# Tuning an antibody Fv against a bacterial S4 domain protein

The target was a bacterial RNA-binding S4 domain-containing protein, possibly just one domain of it.

Target sequence: MDLFLKLSRIIKRRTLAKKLCEEGRIKVNNIVARASKNIIPGDIITIEQKNRIRTYCVISIPQKSTKITKNEIAKLLSEEDR

Starting antibody Fv: VH: QVQLQQPGAEVVKPGASVRLSCKASGYTLASHFMNWVKQRPGQGLEWIGNILLGVDFTNHNEKFKSKATLTADTSSSTAYMQLSSLTSDDSAVYYCARSSLQTIDLDYWGQGTTLTVSS VL: DVQMTQSPASLSVSVGETVTITCRASENIEGYLAWYQQKQGKSPQLLVYAASILAAGVPSRFSGSGSGTQYSLKINSLQSEDFGSYYCQHRHSRQRTFGSGTKLEIK

Computed backbone of the complex, before any changes:
Amino acid sequence: MDLFLKLSRIIKRRTLAKKLCEEGRIKVNNIVARASKNIIPGDIITIEQKNRIRTYCVISIPQKSTKITKNEIAKLLSEEDR
Amino acid sequence: QVQLQQPGAEVVKPGASVRLSCKASGYTLASHFMNWVKQRPGQGLEWIGNILLGVDFTNHNEKFKSKATLTADTSSSTAYMQLSSLTSDDSAVYYCARSSLQTIDLDYWGQGTTLTVSS
Amino acid sequence: DVQMTQSPASLSVSVGETVTITCRASENIEGYLAWYQQKQGKSPQLLVYAASILAAGVPSRFSGSGSGTQYSLKINSLQSEDFGSYYCQHRHSRQRTFGSGTKLEIK
């Protein structure tokens, strides 16, 4: 999961994505998920950062070093203030 | 209030195709998966597949991949399922059901369309 | 694909009894399991999600539990409105398989 979040550019750095997972701030289909969680197309990822909750649908799983646009990898479904 | 409206019944001949509809209201259709579920008389539930509008993204139960085609029209807030090459095994109640945003569980269901495939 | 085995297939019970229904998955589904109730002639309704969390408005006599490959729905002190069919469904993969169902009947 942490690599997916970086490659999709949802989270800028893989180390930050891993830290957010360890803090329980990232859920997959509403279950708190580890950084190592296997992500598949159709999964819903919810990310809690300070004042915001963002919800994404996984569209495709990028291979490493791909240059795919963000909309082809993940779709933002909602963004809410806390 | 979330509502999913389905026609009550359809009668079709074997070998034909049919397009079932599900009109959604009370929420933003493009933000939620719409699911289709089959139930034959006196039998259990079978998940057919779902669609997320706005990105033209679908998932299918492998059993139904060639049988069912999922589409939607955001302007009319309507999801569609086309069933092809109909046989008596396709006679069933077909539900549409919305996925919740965070859990993807089926939180709102239509009343179902009873499809009868008869000579 | 993940296969779901639900038991029992049917159960005759009296009001006030405690009932347990089980689902087994062919592989670890990591708690990505829901329970649905379908009353005679009605559409299904969500009861439990994430294995153990009650949906809004569901009475506390219902509870879900389990992890890995084995999950249960328990109904304490059964009421007359609880009769009907119950289905589990996993949502761990692109496939979303329902269990075969459990019909709960008045004894």

All structures here were computed, and every verdict on binding came from a predicted score for the interface, not a measurement. Numbering is sequential along each chain rather than by an antibody scheme. Antibody residues are labelled heavy or light, and all others belong to the target.

## The site

The Fv covered target strands and their adjoining loops. Heavy CDR-H1 and CDR-H2 lay over Pro41, Gly42, Cys57, Ile59, Lys75 and Leu77, while CDR-H3 reached Asn29, Asn30, Ile44 and Leu77. The light chain met Val28, Asn29, Ile31, Lys37 and Pro41, with light Glu30 forming a salt bridge to Lys37.

## Trial 1: heavy Leu101→Phe, light Tyr32→Met

Heavy Leu101 rested on Leu77. Light Tyr32, in CDR-L1, hydrogen-bonded to the Val28 backbone and lay against Val28, Asn29, Ile31 and Lys37.

Computed binding went down relative to the start. Heavy Phe101 added Ile44 and Thr55, but light Met32 kept only Ile31. Methionine has neither a flat ring nor a hydroxyl, and their loss probably outweighed the added packing.

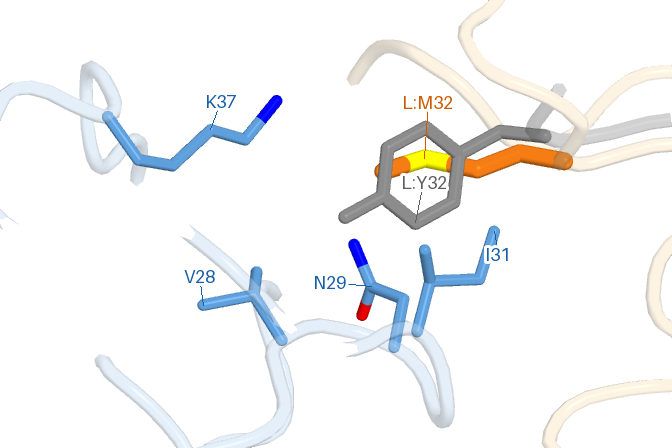
Light Tyr32→Met beside Val28, Asn29, Ile31 and Lys37, with the old side chain gray, the new one orange and target residues blue. In every panel, a dashed line is a polar contact in that particular model; the text follows the consensus of the predictions, so the two can differ.

## Trial 2: heavy Ser31→Ala, light Tyr32→Lys, light Tyr49→Arg

Heavy Ser31 grazed Leu77, and light Tyr49, in the framework, grazed Asn30. Light Tyr32 sat between Val28 and Lys37.

The predicted loss was large. No reliable pose emerged, so no new contacts could be read. Removing the light Tyr32 ring and putting positive charge near Lys37 was one plausible cause.

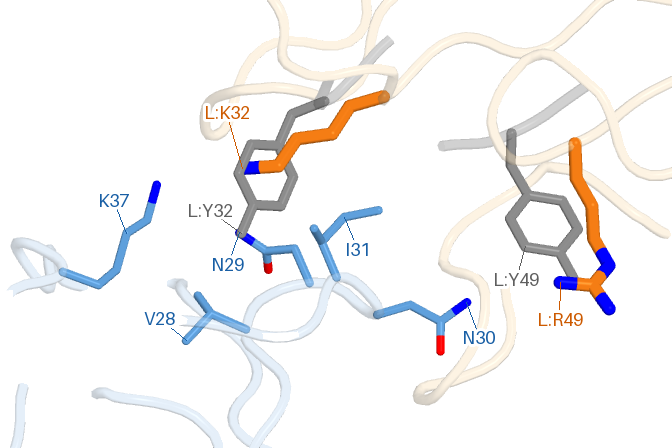
Light Tyr32→Lys and Tyr49→Arg with Val28, Asn29, Asn30, Ile31 and Lys37.

## Trial 3: heavy Leu101→Pro, heavy Gln102→Leu, heavy Ile104→Gln

In CDR-H3, heavy Leu101 touched Leu77, heavy Gln102 lay on Asn30 with a hydrogen bond between their backbones, and heavy Ile104 contacted Asn29 and Ile44.

The modelled interface improved, and this became the best design so far. Heavy Gln104 hydrogen-bonded to Asn29 and the Gly42 backbone while still touching Ile44. Heavy Leu102 stayed on Asn30 without the backbone bond, and heavy Pro101 only skimmed Ile44. An amide can satisfy polar groups that isoleucine merely covers, which may explain the gain, although no change was tested alone.

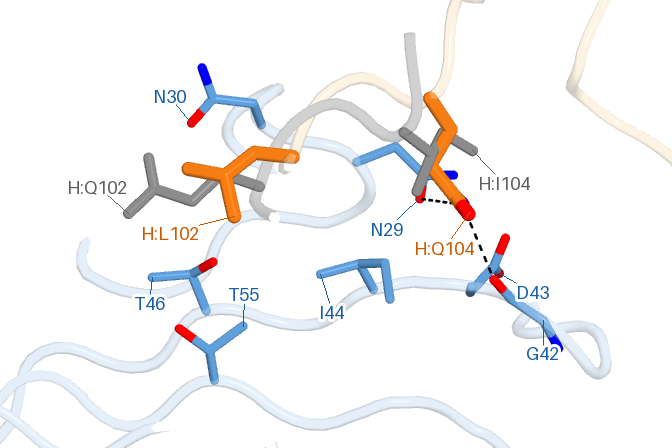
Heavy Gln102→Leu and Ile104→Gln among Asn29, Asn30, Gly42, Asp43 and Ile44.

## Trial 4: heavy Phe33→Ser, heavy Gly54→Gln, light Ser93→Ile

Heavy Phe33, in CDR-H1, covered Gly42 and Cys57. Heavy Gly54, in CDR-H2, had no lasting contact, and light Ser93, in CDR-L3, brushed Ile40.

Predicted affinity fell steeply. Heavy Ser33 lost touch with the target, and light Ile93 remained marginal. Heavy Gln54 lay against Leu77 and hydrogen-bonded to its backbone. The missing ring was the likeliest cause, since serine is too short to cover the same surface.

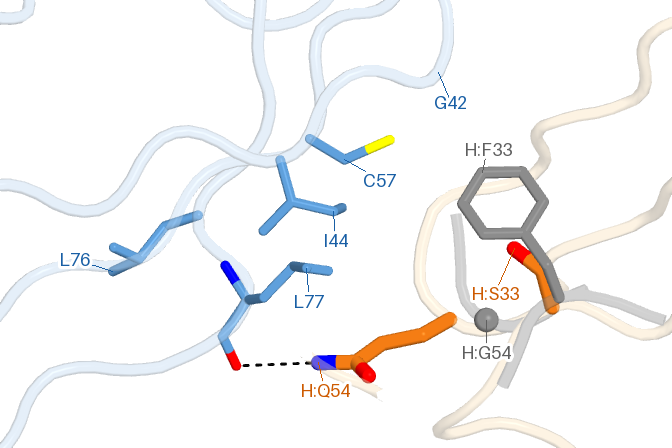
Heavy Phe33→Ser and Gly54→Gln with Gly42, Ile44, Cys57, Leu76 and Leu77.

## Trial 5: heavy Val55→Pro, heavy Pro101→Asp, light His92→Arg

Heavy Val55 contacted Ile59 and Lys75. Heavy Pro101 skimmed Ile44, and light His92 sat at the edge of Lys37 and Ile40.

The variant was far inferior by the score. Heavy Pro55 kept only Lys75, and heavy Asp101 brought a charge near the nonpolar Ile44 and Leu77. Light Arg92 bonded to the Asn38 backbone but came close to Lys37, a likely repulsion. Heavy Gln104 also lost its bond to Asn29, so several things may have contributed.

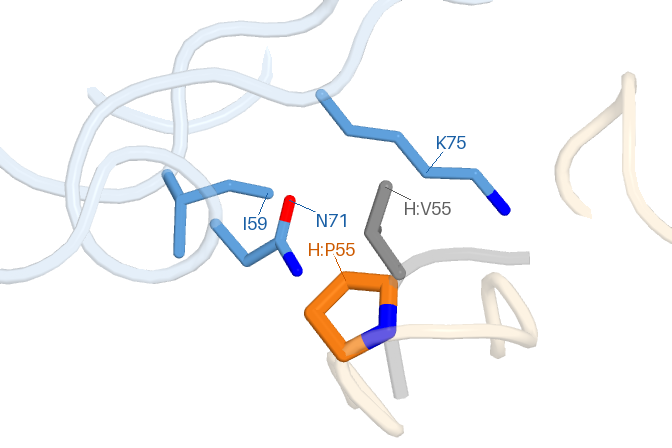
Heavy Val55→Pro with Ile59, Asn71 and Lys75, the old binder overlaid on the new pose.

## Trial 6: heavy Phe57→Tyr, light Ala50→Met, light His92→Ile

Heavy Phe57, in CDR-H2, spanned Pro41, Gly42 and Ile59. Light Ala50, in CDR-L2, met Ile31, and light His92 bordered Lys37 and Ile40.

The modelled interface deteriorated badly. Heavy Tyr57 gained hydrogen bonds to the Pro41 and Gly42 backbones, but the pose shifted. Light Met50 left Ile31, light Ile92 made only faint contacts, and heavy Gln104 lost its Asn29 bond. The added hydroxyl or the bulkier methionine may have displaced the Fv, costing more than the new bonds supplied.

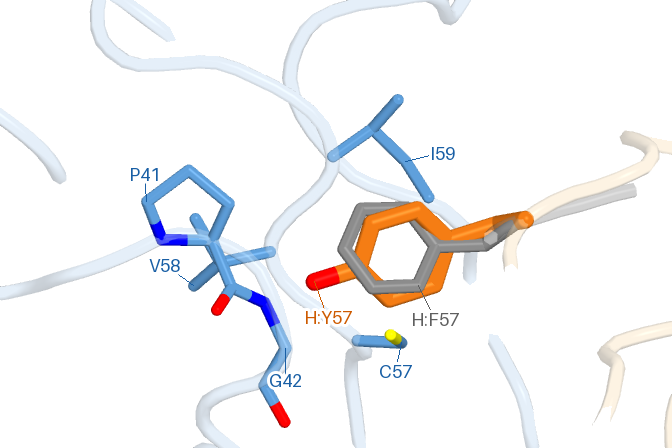
Heavy Phe57→Tyr with Pro41, Gly42, Cys57, Val58 and Ile59.

## Trial 7: heavy Leu102→Ile, light Arg94→Lys

Heavy Leu102 lay against Asn30, while light Arg94, in CDR-L3, just reached Ile40.

The result was a predicted loss. Both replacements touched the same residues as before, so the contacts did not explain it.

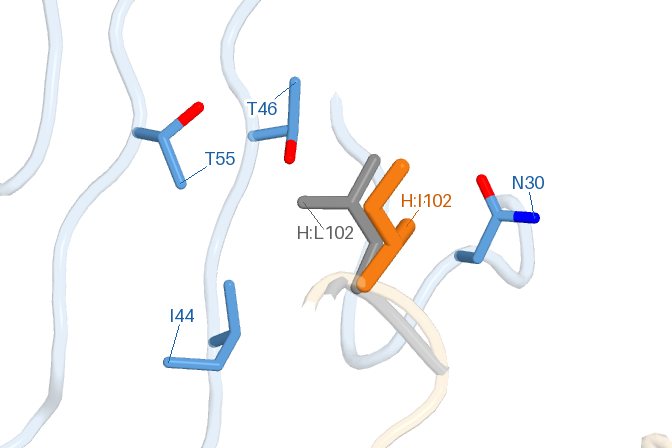
Heavy Leu102→Ile with Asn30, Ile44, Thr46 and Thr55.

## Trial 8: heavy Gln104→Lys, light Ala55→Glu, light Arg91→Tyr

Heavy Gln104 bridged Asn29 and the Gly42 backbone and touched Ile44. Light Ala55 had no stable contact, and light Arg91 grazed Asn29.

Computed binding went down sharply. The pose moved, and neither heavy Lys104 nor light Glu55 engaged the target, though the backbone of light Tyr91 bonded to Asn30. Lysine cannot both donate and accept side-chain hydrogen bonds as glutamine does, which may have unseated CDR-H3.

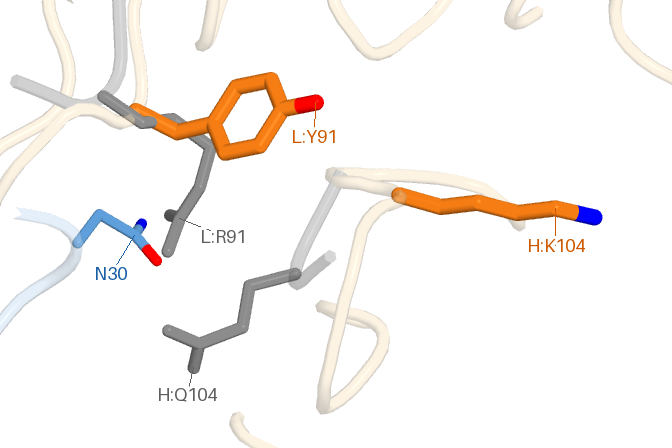
Heavy Gln104→Lys and light Arg91→Tyr with Asn30, the old binder overlaid on the new pose.

## Trial 9: light Gly31→Leu, light His92→Asn, light Arg94→Ile

All these contacts were tenuous: light Gly31 with Ile31, light His92 with Lys37 and Ile40, and light Arg94 with Ile40.

Predicted affinity rose, and the changes were carried forward. Light Asn92 hydrogen-bonded to Lys37, light Ile94 settled against Ile40, and light Leu31 stayed peripheral. A neutral acceptor suits a lysine and a hydrocarbon suits an isoleucine, so either match could have helped.

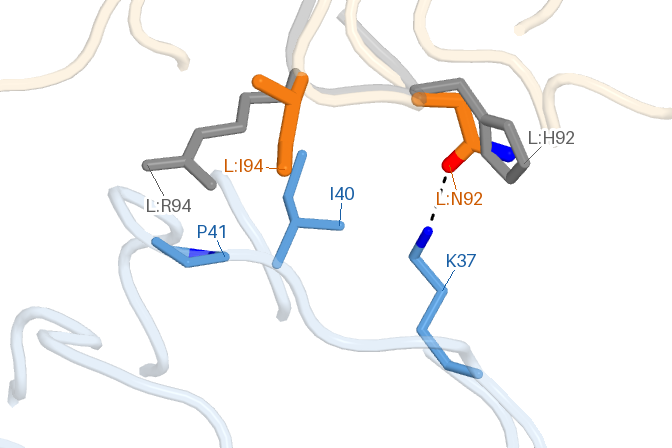
Light Arg94→Ile and His92→Asn with Lys37, Ile40 and Pro41.

## Trial 10: heavy Phe33→Val, heavy Thr103→Arg, light Tyr32→Ser

Heavy Phe33 covered Gly42 and Cys57, and heavy Thr103 touched Asn30. Light Tyr32 held its Val28 backbone bond and surrounding packing.

This design proved far inferior by the score. Heavy Val33 fell short of the target, heavy Arg103 only brushed Asn29 and Asn30, and light Ser32 offered just a hydrogen bond to Lys37. The smaller side chains probably could not replace the surface the rings had buried.

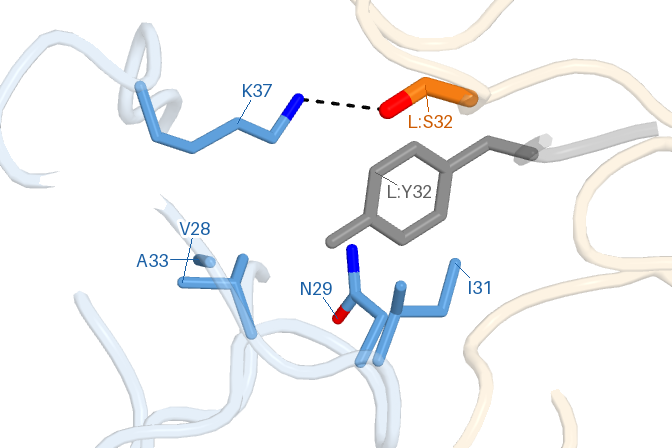
Light Tyr32→Ser with Val28, Asn29, Ile31, Ala33 and Lys37.

## Trial 11: heavy Phe57→Asn, light Tyr32→Ile, light Arg96→His

Heavy Phe57 lay over Pro41, Gly42 and Ile59, and light Tyr32 over Val28, Asn29, Ile31 and Lys37. Light Arg96 skimmed Pro41 and Gly42.

A large predicted loss followed, and the Fv could not be placed with confidence. Removing an aromatic contact from each chain at once was a likely reason.

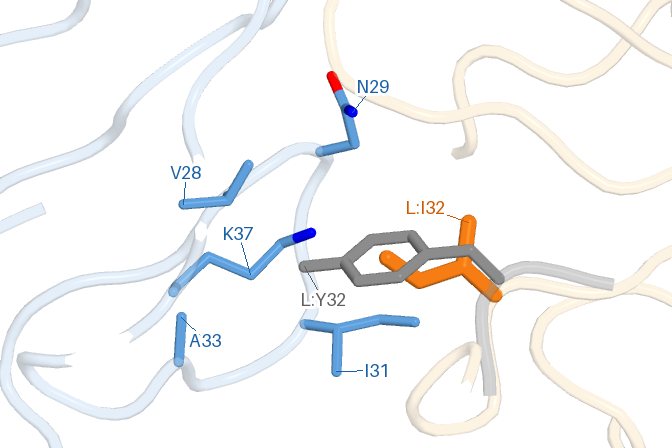
Light Tyr32→Ile with Val28, Asn29, Ile31, Ala33 and Lys37, the variant overlaid on the earlier design's pose.

## Trial 12: heavy Gln104→Arg, light Ile94→Arg

Heavy Gln104 bonded to Asn29 and the Gly42 backbone, and light Ile94 rested on Ile40.

Predicted affinity fell a long way. Heavy Arg104 kept the Gly42 bond and touched Asn29 and Ile44, but made no bond to Asn29. Light Arg94 traded Ile40 for Pro41. Both positions may prefer neutral side chains, though their effects could not be separated.

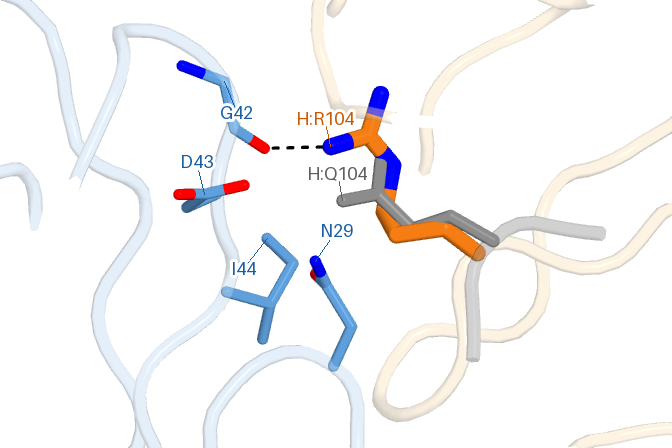
Heavy Gln104→Arg with Asn29, Gly42, Asp43 and Ile44.

## Trial 13: light Tyr32→Trp, light Ser93→Trp, light Ile94→Glu

Light Tyr32 bonded to the Val28 backbone, light Ser93 brushed Ile40, and light Ile94 lay against it.

The modelled interface deteriorated severely, leaving no trustworthy pose. Tryptophan is aromatic but larger than tyrosine and lacks its hydroxyl. Crowding, or a charge beside Ile40, could also have been responsible.

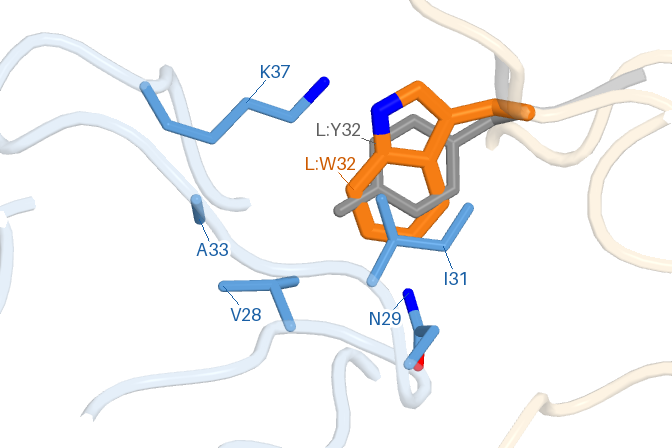
Light Tyr32→Trp with Val28, Asn29, Ile31, Ala33 and Lys37.

## Trial 14: heavy Gly54→Gln, light Arg91→Tyr

Heavy Gly54 had no persistent partner, and light Arg91 grazed Asn29.

Computed binding went up, making this the best design so far. Heavy Gln54 again lay on Leu77 and bonded to its backbone, while light Tyr91 remained marginal. In CDR-H3, heavy Leu102 gained a backbone bond with Asn30, and heavy Thr103 bonded to the Asn29 backbone. Extending the interface to the Leu77 backbone plausibly helped, as may removing a charge. Both changes had appeared in separate losing trials, which suggested that their companions had caused those losses.

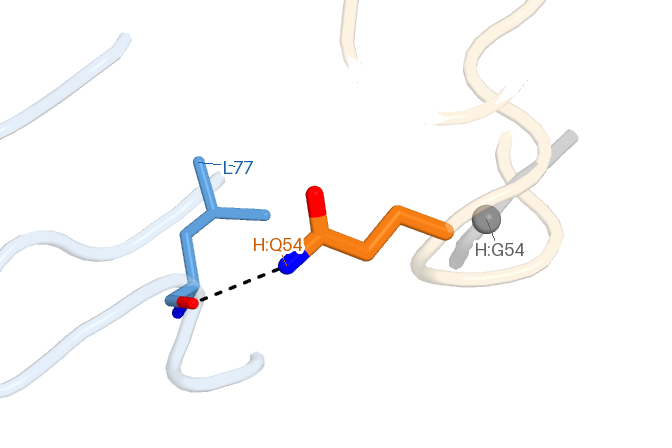
Heavy Gly54→Gln with Leu77.

## Trial 15: heavy Phe33→Pro, heavy Asn59→Arg, heavy Leu102→Val

Heavy Phe33 now covered Gly42 and Ile44. Heavy Asn59 skimmed Pro41, and heavy Leu102 lay on Asn30 with a backbone bond.

Predicted affinity fell. Heavy Arg59 reached Pro41 and heavy Val102 kept the Asn30 contacts, but heavy Pro33 disengaged and heavy Thr103 lost Asn29. As with serine and valine at heavy position 33, insufficient reach was a probable cause.

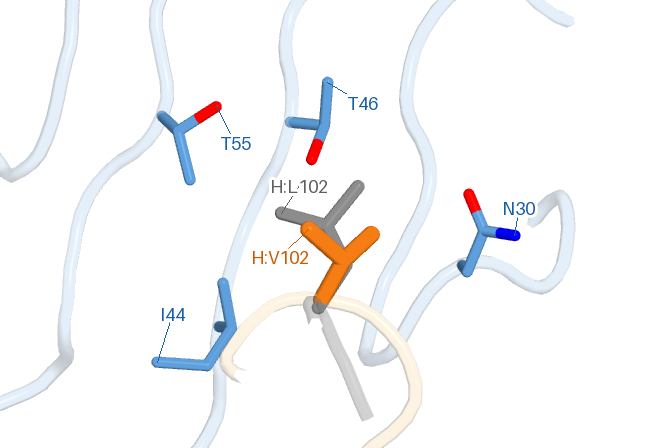
Heavy Leu102→Val with Asn30, Ile44, Thr46 and Thr55.

## Trial 16: heavy Phe57→His, heavy Thr103→Gln, light Ile94→Val

Heavy Phe57 spanned Pro41, Gly42 and Ile59, and heavy Thr103 bonded to the Asn29 backbone. Light Ile94 by now only brushed Ile40 and Pro41.

The variant was inferior by the score. Heavy His57 bonded to the Gly42 backbone and kept Ile59 but lost Pro41. Heavy Gln103 switched to Asn30, and light Val94 met Ile40. The new polar contacts apparently did not repay the lost ring packing and Asn29 bond.

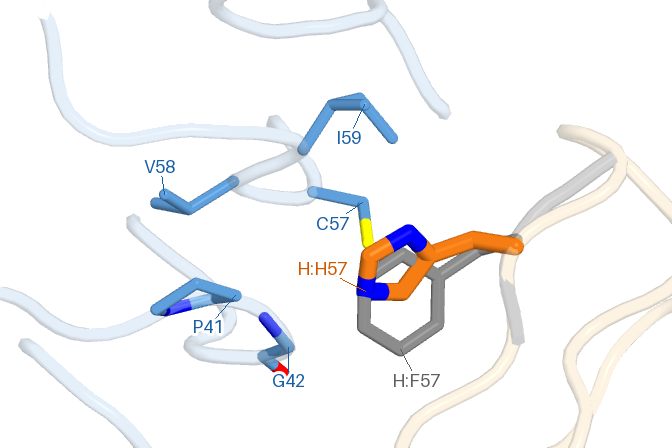
Heavy Phe57→His with Pro41, Gly42, Cys57, Val58 and Ile59.

## The overall best design

The best design came from trial 14 and included the changes from trials 3 and 9. It was far superior to the start by the score, with a confidently predicted interface.

Final sequence: VH: QVQLQQPGAEVVKPGASVRLSCKASGYTLASHFMNWVKQRPGQGLEWIGNILLQVDFTNHNEKFKSKATLTADTSSSTAYMQLSSLTSDDSAVYYCARSSPLTQDLDYWGQGTTLTVSS VL: DVQMTQSPASLSVSVGETVTITCRASENIELYLAWYQQKQGKSPQLLVYAASILAAGVPSRFSGSGSGTQYSLKINSLQSEDFGSYYCQHYNSIQRTFGSGTKLEIK

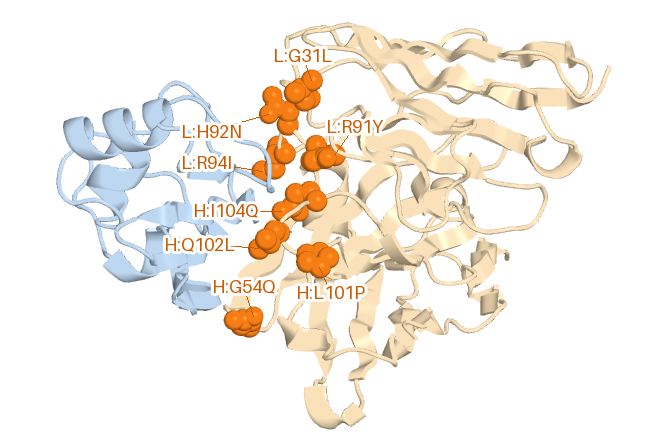
The whole final complex, with the target pale blue, the binder pale orange and side chains that differ from the start as orange spheres.

## What this target wants from a binder

Because changes came in groups, these preferences are inferences. The predictions favor keeping the aromatic core: light Tyr32 against Val28, Asn29, Ile31 and Lys37, heavy Phe33 over Gly42 and Ile44, and heavy Phe57 across Pro41, Gly42 and Ile59. Every variant that replaced one of these scored worse, even when the replacement was another aromatic.

Around that core, they favor neutral hydrogen-bonding side chains: heavy Gln104 for Asn29 and Gly42, heavy Thr103 for the Asn29 backbone, and heavy Gln54 for the Leu77 backbone. Lys37 is matched by light Asn92 and the acidic light Glu30. Nonpolar residues complete the modelled interface, with heavy Leu52 and Val55 against Cys57 and Leu77, heavy Leu102 on Asn30, the small light Ala50 on Ile31, and light Ile94 near Ile40.

The predictions disfavor positive charge at heavy position 104 or beside Lys37, charged residues facing Ile40, and possibly the beta-branched isoleucine and valine at heavy position 102. They also caution against adding bulk or hydrogen bonds at the price of shifting the pose.